Antibody Fv variants against the LysR family regulator YiaU

The binder, an antibody Fv, covered a largely helical surface of YiaU, a LysR family transcriptional regulator from Gammaproteobacteria. The site took in helices near the N-terminus, the turns between them, a loop further along the chain and one face of a later helix. All structures and outcomes here were computed by structure prediction, and none came from a binding experiment.

Target sequence: MTKLQLKYRELKIISVIAASENISHAATVLGIAQANVSKYLADFESKVGLKVFDRTTRQLMLTPFGTALLPYINDMLDRNEQLNNFIADYKHEKRGRVTIYAPTGIITYLSKHVIDKIKRYR

Starting design: VH: QVQLVQSGAEVKKPGASVKVSCKASGYTFNNYLINWVRQAPRQGLEWMGMIIPNINEIRYAQKFKDRVTMTRDTSTSTVYMELSSLRSEDTAVYYCARSLSLPIPPDSSDYWGQGTLVTVSS VL: DIVMTQTPLSLSVTPGQPASISCRSSESLLDSYGNNLLYWYLHKPGQPPQLLIYLASDRASGVPDRFSGSGSGTDFTLKISRVEAEDVGVYYCMQIIKLPITFGGGTKVEIK

Predicted complex (target, then binder):
């Protein structure tokens, strides 16, 4: 099996389908055609070799695989948001301003070196 | 048990802003869409917008897009709706509501906050 | 925007008698999977809206079987087979096939 290339669009589509009442509402929320949502879902399932959703009835349901998969997808989407925030913050600092980011979730990218420099400019 | 608890009633003057909170509990916050709906006195229900927590995206009703900001805080499972440049016609009860999602179990119901009365008077 | 038109605007019903509420949409609410994305709510004074019917015809959890929804495309009906005192309030249809989500103007149901 070759390495899967998962795209943000695929993760986004699956996550929004799972959060919606049905695929048609998910398509409306995503702002793409209903047929394309179904096609992207079918293409993903074919690539992975497992069904994410069970479509044997009028109403869509998560399969056991889909239920197990969804937390990983949501974690990847959360990390993508964190990456975007980091890039935005870095651009703000590069413009010649010093911005000190404090607590809750930022600690991990402040280095000892940066903290020591701040202490010196007291 | 699923609950949506909203912040308390507010009285505002024209031109001010109001920020209504909606704290969700009893379910996995990122797995559901959240809508904001209002009702002015003697009027029908009016959709204001939707928060898609899992991808941190918002869909605004065009009528409100220039005056409304919707945000979410995943760490507290809370969504916010802020309406600026208030007018007397913004006097209404404001509701947050969690959509149905997949799967639709025997408990096939949506959940609404208790409502927040915002009164705009000169 | 999809315009949702409800008739009648109000009903005054003798207890135990049937009631029927119509909802017409300016565009079809039928999706490519055969679902009508039409919902019925009851809004009682002092309470948030309560979901009665989803997907035009499916009863929400805890909703009595005297409530039934029917219709397809642009024409939908909510029926109450025997109106009870607890059924008093304003009934709304809602569509989610397109944004913005839109509601009907409401039908007030009262007991004589």

Numbering is sequential along each chain and follows no antibody scheme. Binder residues are labelled VH or VL, and residues without either label belong to the target. Each variant was made from, and compared with, the template, meaning the best design up to that point.

1. Lysine in place of VH Asn54, tyrosine in place of VH Leu100 and aspartate in place of VL Asn35 were together predicted to be severely damaging. In the template, VH Asn54 hydrogen-bonded to Ser15, VH Leu100 lay against Glu21, and VL Asn35 hydrogen-bonded to Arg58. The variant could not be placed reliably on the target, so its contacts were unknown and no single mutation could be blamed.

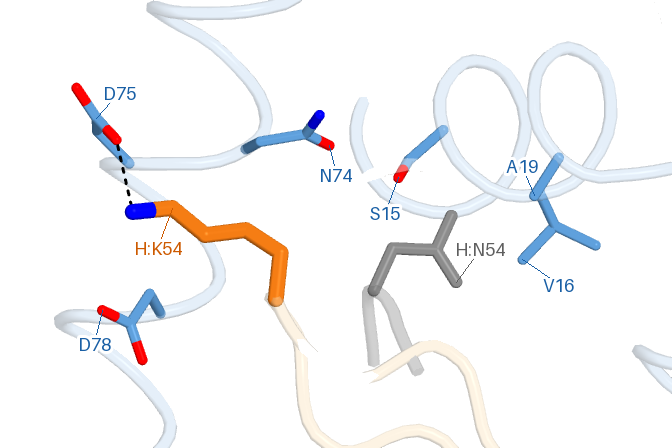
Lysine (orange) in place of VH Asn54 (gray), with target residues including Ser15, Asn74 and Asp78 in blue. Throughout, dashed lines are the polar contacts of just the one model drawn; the text goes by what most predictions agree on, which may be fewer bonds.

2. Tyrosine in place of VH Ile52 was predicted to be tolerated, leaving the design about level with the template. In CDR-H2, the isoleucine had touched Val29, whereas the tyrosine lay across Ser15, Val16 and Ala19 and hydrogen-bonded to Ser15. Nearby, VH Asn54 exchanged a hydrogen bond to Ser15 for one to Asn74, and VH Asn56 lost its bond to Glu81. Gains and losses may have cancelled, and the mutation was not kept.

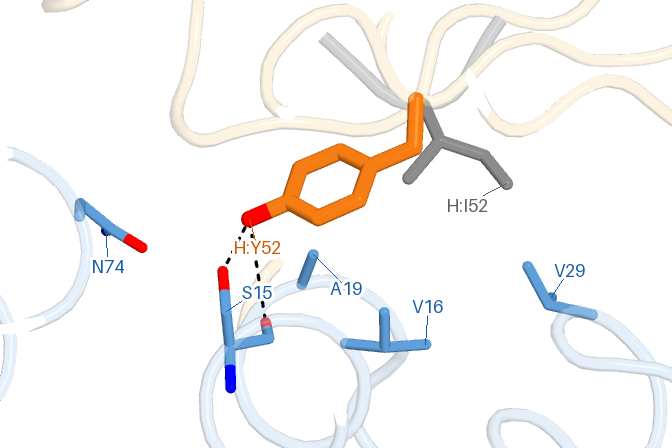
Tyrosine in place of VH Ile52, with target Ser15, Val16, Ala19 and Val29.

3. With leucine in place of VH Arg59, the Fv was predicted to bind far worse. This CDR-H2 arginine had donated a hydrogen bond to the backbone of Val29, which a leucine side chain cannot do. That bond may have been an important anchor, although the variant gave no dependable complex in which to check.

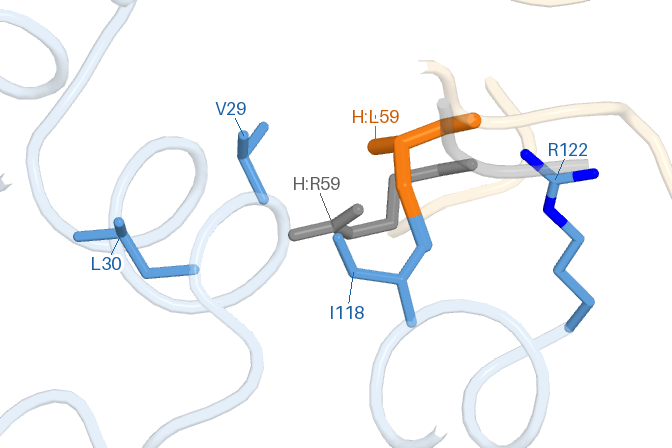
Leucine in place of VH Arg59, with target residues including Val29 and Leu30.

4. A variant with valine in place of both VH Leu33 and VH Ile55, and isoleucine in place of VL Leu55, greatly underperformed in silico. VH Leu33 had rested on Ala19, VH Ile55 on Lys12 and Leu77, and VL Leu55 on Gln59. Shorter or differently branched side chains may have spoiled the fit, but the variant's position was uncertain and the effects could not be separated.

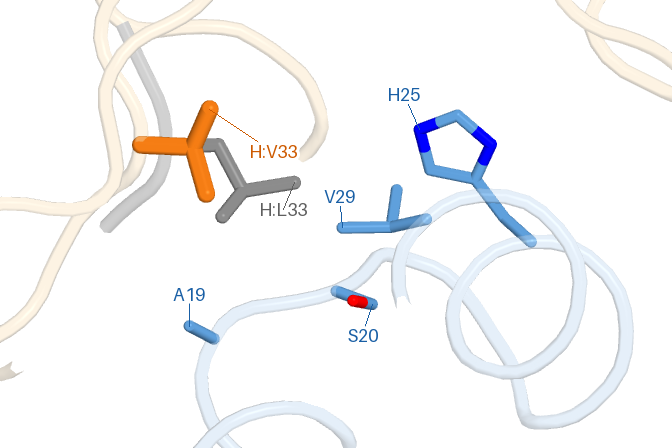
Valine in place of VH Leu33, overlaid on the template's pose, with target Ala19, Ser20, His25 and Val29.

5. Leucine in place of VH Glu57 was predicted to be advantageous, and this variant became the template. The CDR-H2 position gave up a salt bridge with Lys12 for nonpolar contact with Val29. VH Ile52 moved from Val29 to Val16, VH Arg59 added a hydrogen bond to the Leu30 backbone, and VH Phe29 reached Pro71. Meanwhile, VH Asn31 lost its bond to Asn74 and VH Leu33 loosened from Ala19. Covering the hydrophobic patch around Val16 and Val29 was probably worth more than the charge pair.

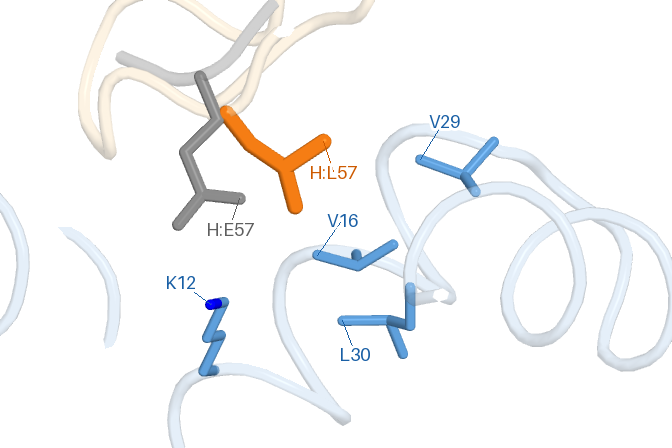
Leucine in place of VH Glu57, with target Lys12, Val16, Val29 and Leu30.

6. Tryptophan in place of VH Leu33, isoleucine in place of VH Arg59 and leucine in place of VL Lys98 gave a design predicted to bind much worse. VH Leu33 and VL Lys98 had only grazed the target, while VH Arg59 had bonded to the backbones of Val29 and Leu30. No trustworthy arrangement emerged for the variant. Losing the arginine was a plausible cause, given variant 3, but the bulky tryptophan or the VL mutation could also have contributed.

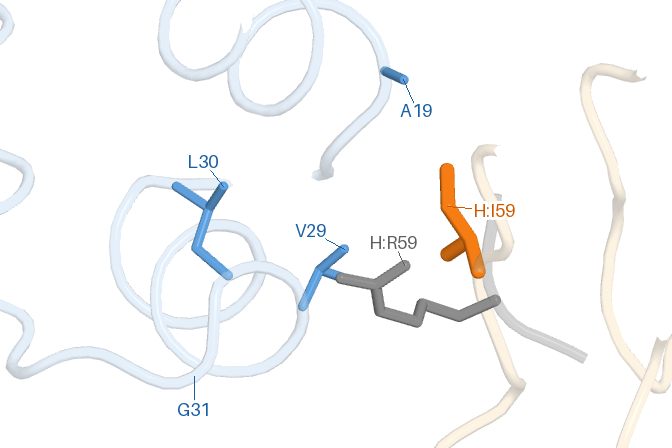
Isoleucine in place of VH Arg59, with target Ala19, Val29, Leu30 and Gly31.

7. Asparagine in place of VL Tyr54, a framework residue, was predicted to be highly damaging. The tyrosine had both pressed against Gln59 and hydrogen-bonded to it, whereas the shorter asparagine hardly reached it. VH Phe29 lost contact with Pro71 and VH Pro103 with Leu62, and new VH contacts with Ser15, Ala19 and Asn74 did not compensate. The aromatic ring seemed to support the binder against this target loop.

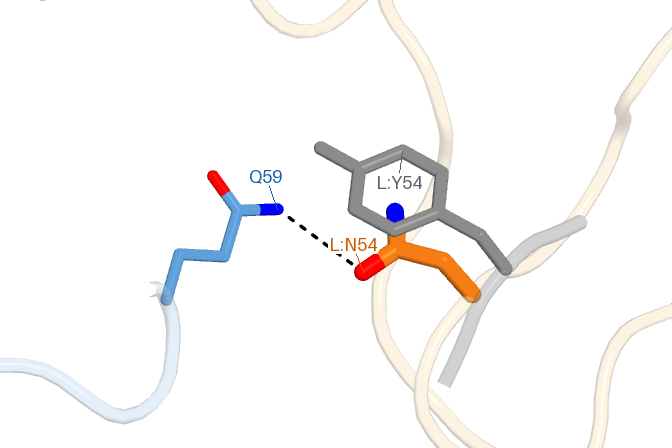
Asparagine in place of VL Tyr54, with target Gln59.

8. Threonine in place of VH Asn31, leucine in place of VH Asn54 and asparagine in place of VH Leu102 roughly matched the template in silico and were not kept. VH Thr31 settled against Asn74, and VH Leu54 against Asn74, Leu77 and Asp78, where both asparagines had made only glancing contact. In CDR-H3, VH Asn102 still touched Ala18 and hydrogen-bonded to the Ile17 backbone, but lacked the leucine's hydrophobic contacts with Phe53, Leu60 and Leu62. Better packing at one site may have offset poorer packing at the other.

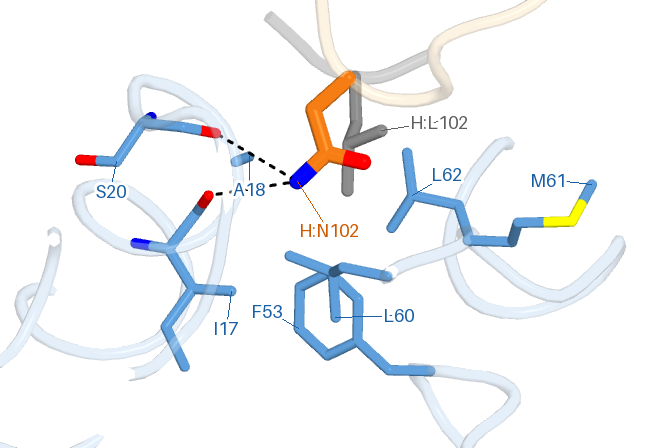
Asparagine in place of VH Leu102, with target residues including Ile17, Ala18, Phe53, Leu60 and Leu62.

9. The variant with tyrosine in place of VL Leu37 underperformed by a wide margin in silico. This CDR-L1 leucine had only brushed Asn22, Ser24 and His25, so its contacts did not explain so large a drop. There may have been no room for a ring, but the modelled complex was too uncertain to show this.

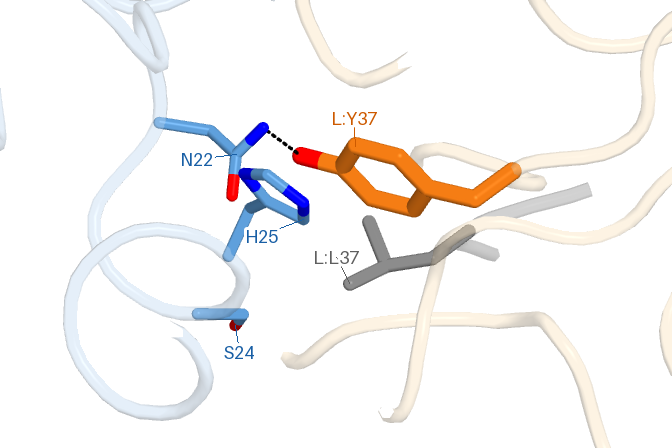
Tyrosine in place of VL Leu37, with target Asn22, Ser24 and His25.

10. With leucine in place of VH Asn54 as the only mutation, the Fv was predicted to bind better and became the template. The asparagine had skimmed Leu77, Asp78 and Glu81. The leucine sat against Asn74 and Asp78, and VH Asn31 gained a hydrogen bond to the Ser15 backbone. Even polar side chains offer carbon atoms to pack against, which may explain why leucine suited this helix. The result suggested that the other mutations in variant 8 had together masked its benefit.

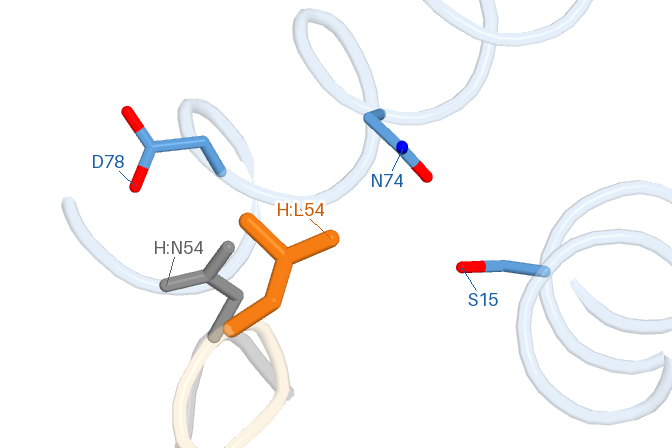
Leucine in place of VH Asn54, with target Ser15, Asn74 and Asp78.

11. Tyrosine in place of VH Ile52, leucine in place of VH Pro103 and arginine in place of VH Ser108 together outperformed the template in silico, and all were carried forward. VH Tyr52 extended the isoleucine's contact with Val16 to Ser15 and Ala19, and hydrogen-bonded to Ser15. In CDR-H3, VH Leu103 met Leu70 where the proline had met Leu62, and VH Arg108 formed a salt bridge with Glu21 where the serine had lacked a stable partner. VH Asn31 switched its hydrogen bonding from Ser15 to Asn74, and VL Tyr54 lost its bond to Gln59. No mutation could be credited individually, and the tyrosine alone had been neutral in an earlier template.

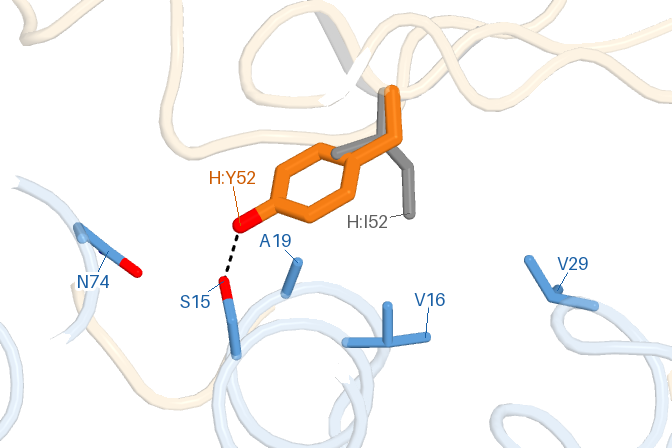
Tyrosine in place of VH Ile52, with target Ser15, Val16, Ala19 and Asn74.

12. Isoleucine in place of VH Leu102 was predicted to be tolerated, with no clear gain, and the template kept its leucine. Both isomers nestled among Ala18, Glu21, Phe53, Leu60 and Leu62, though the isoleucine traded Ile17 for Met61 and the main-chain hydrogen bond moved from Ala18 to Ser20. VH Arg108 left Glu21 to bond with Gln59. The pocket appeared to accept either aliphatic shape.

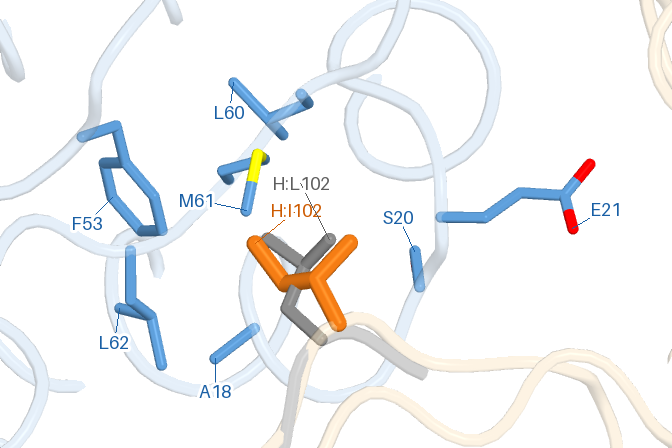
Isoleucine in place of VH Leu102, with target residues including Ala18, Ser20, Phe53, Leu60 and Leu62.

13. Leucine in place of VH Ile55, tryptophan in place of VH Leu57 and tyrosine in place of VL Leu55 were jointly predicted to be damaging. VH Leu55 retained the contacts with Lys12 and Leu77. Where the template's leucines had made only faint contact, VH Trp57 leaned on Lys12 and Leu30 and bonded to the Val29 backbone, while VL Tyr55 bonded to Glu21 and touched Gln59. However, VH Arg59 swapped its backbone bond from Leu30 to Thr28, VH Ser101 came away from Ala19, and VH Leu102 from Ile17. The larger rings may have displaced CDR-H3, though the contacts gave no clear cause.

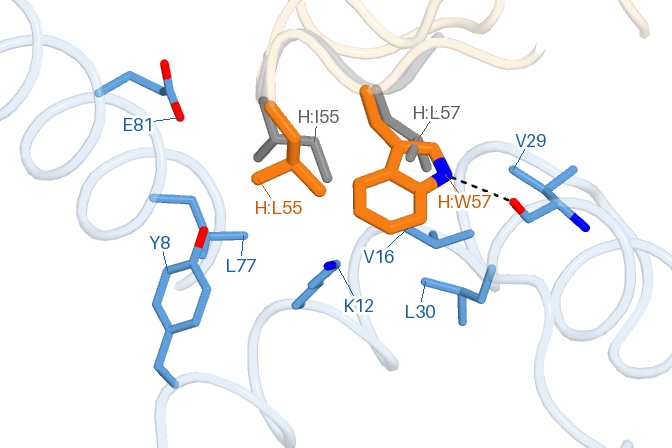
Leucine in place of VH Ile55 and tryptophan in place of VH Leu57, with target residues including Lys12, Val29, Leu30 and Leu77.

14. With leucine in place of VH Ser101, the design was predicted to bind worse. The serine had fitted against Ala19, whereas the leucine only just reached Ser20. Its neighbour VH Leu102 lost its packing against Ile17 and Ala18 and its main-chain bond to Ala18, although contacts with Leu62 and Arg58 appeared elsewhere. The larger side chain probably pushed this part of CDR-H3 off the helix.

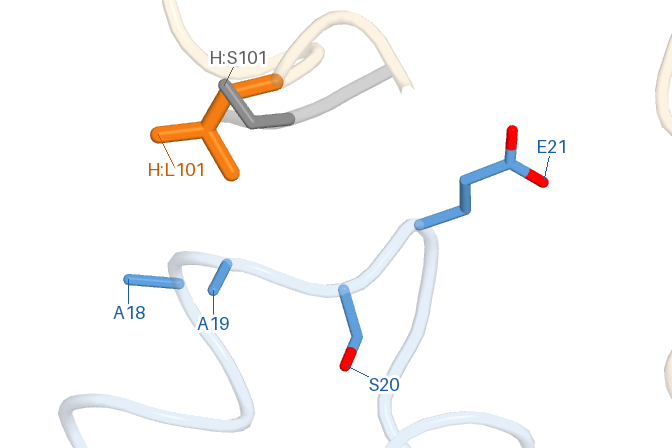
Leucine in place of VH Ser101, with target Ala18, Ala19, Ser20 and Glu21.

The best design overall was variant 11, which far outperformed the starting design in silico and had a confidently predicted interface. It carried VH Tyr52, VH Leu54, VH Leu57, VH Leu103 and VH Arg108, with VL unchanged.

Final design: VH: QVQLVQSGAEVKKPGASVKVSCKASGYTFNNYLINWVRQAPRQGLEWMGMIYPLINLIRYAQKFKDRVTMTRDTSTSTVYMELSSLRSEDTAVYYCARSLSLLIPPDRSDYWGQGTLVTVSS VL: DIVMTQTPLSLSVTPGQPASISCRSSESLLDSYGNNLLYWYLHKPGQPPQLLIYLASDRASGVPDRFSGSGSGTDFTLKISRVEAEDVGVYYCMQIIKLPITFGGGTKVEIK

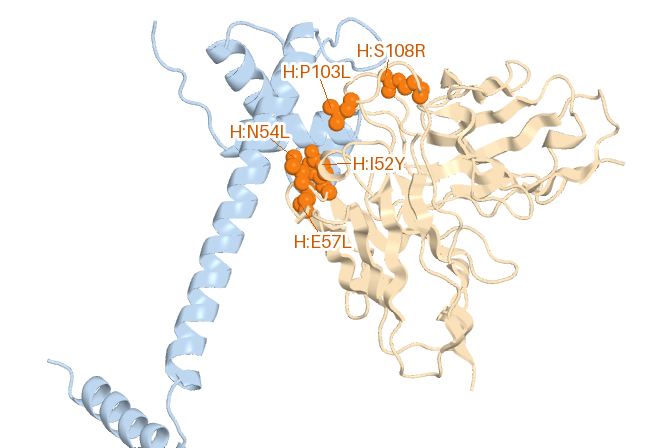
The whole final complex, with the target in pale blue, the binder in pale orange and the side chains that differ from the start as orange spheres.

Against this target, the predictions favored leucine at VH 54, on the Asn74 to Asp78 helix face, and at VH 57, near Val29. They also favored keeping arginine at VH 59 to bond with the Val29 and Leu30 backbone. In CDR-H3, they supported a small residue at VH 101 beside Ala19, and leucine or isoleucine at VH 102 in the pocket of Phe53, Leu60 and Leu62. VH Tyr52, VH Leu103 and VH Arg108 were favored as a set. VL Tyr54 was worth keeping against Gln59, probably for its ring, since the best design lacked its hydrogen bond. The rest of VL supplied many polar contacts, notably with Ser24, Gln34 and Arg58, which went mostly untested. The changes to avoid were an aliphatic residue at VH 59, a short polar one at VL 54, and added bulk at VL 37 or VH 101.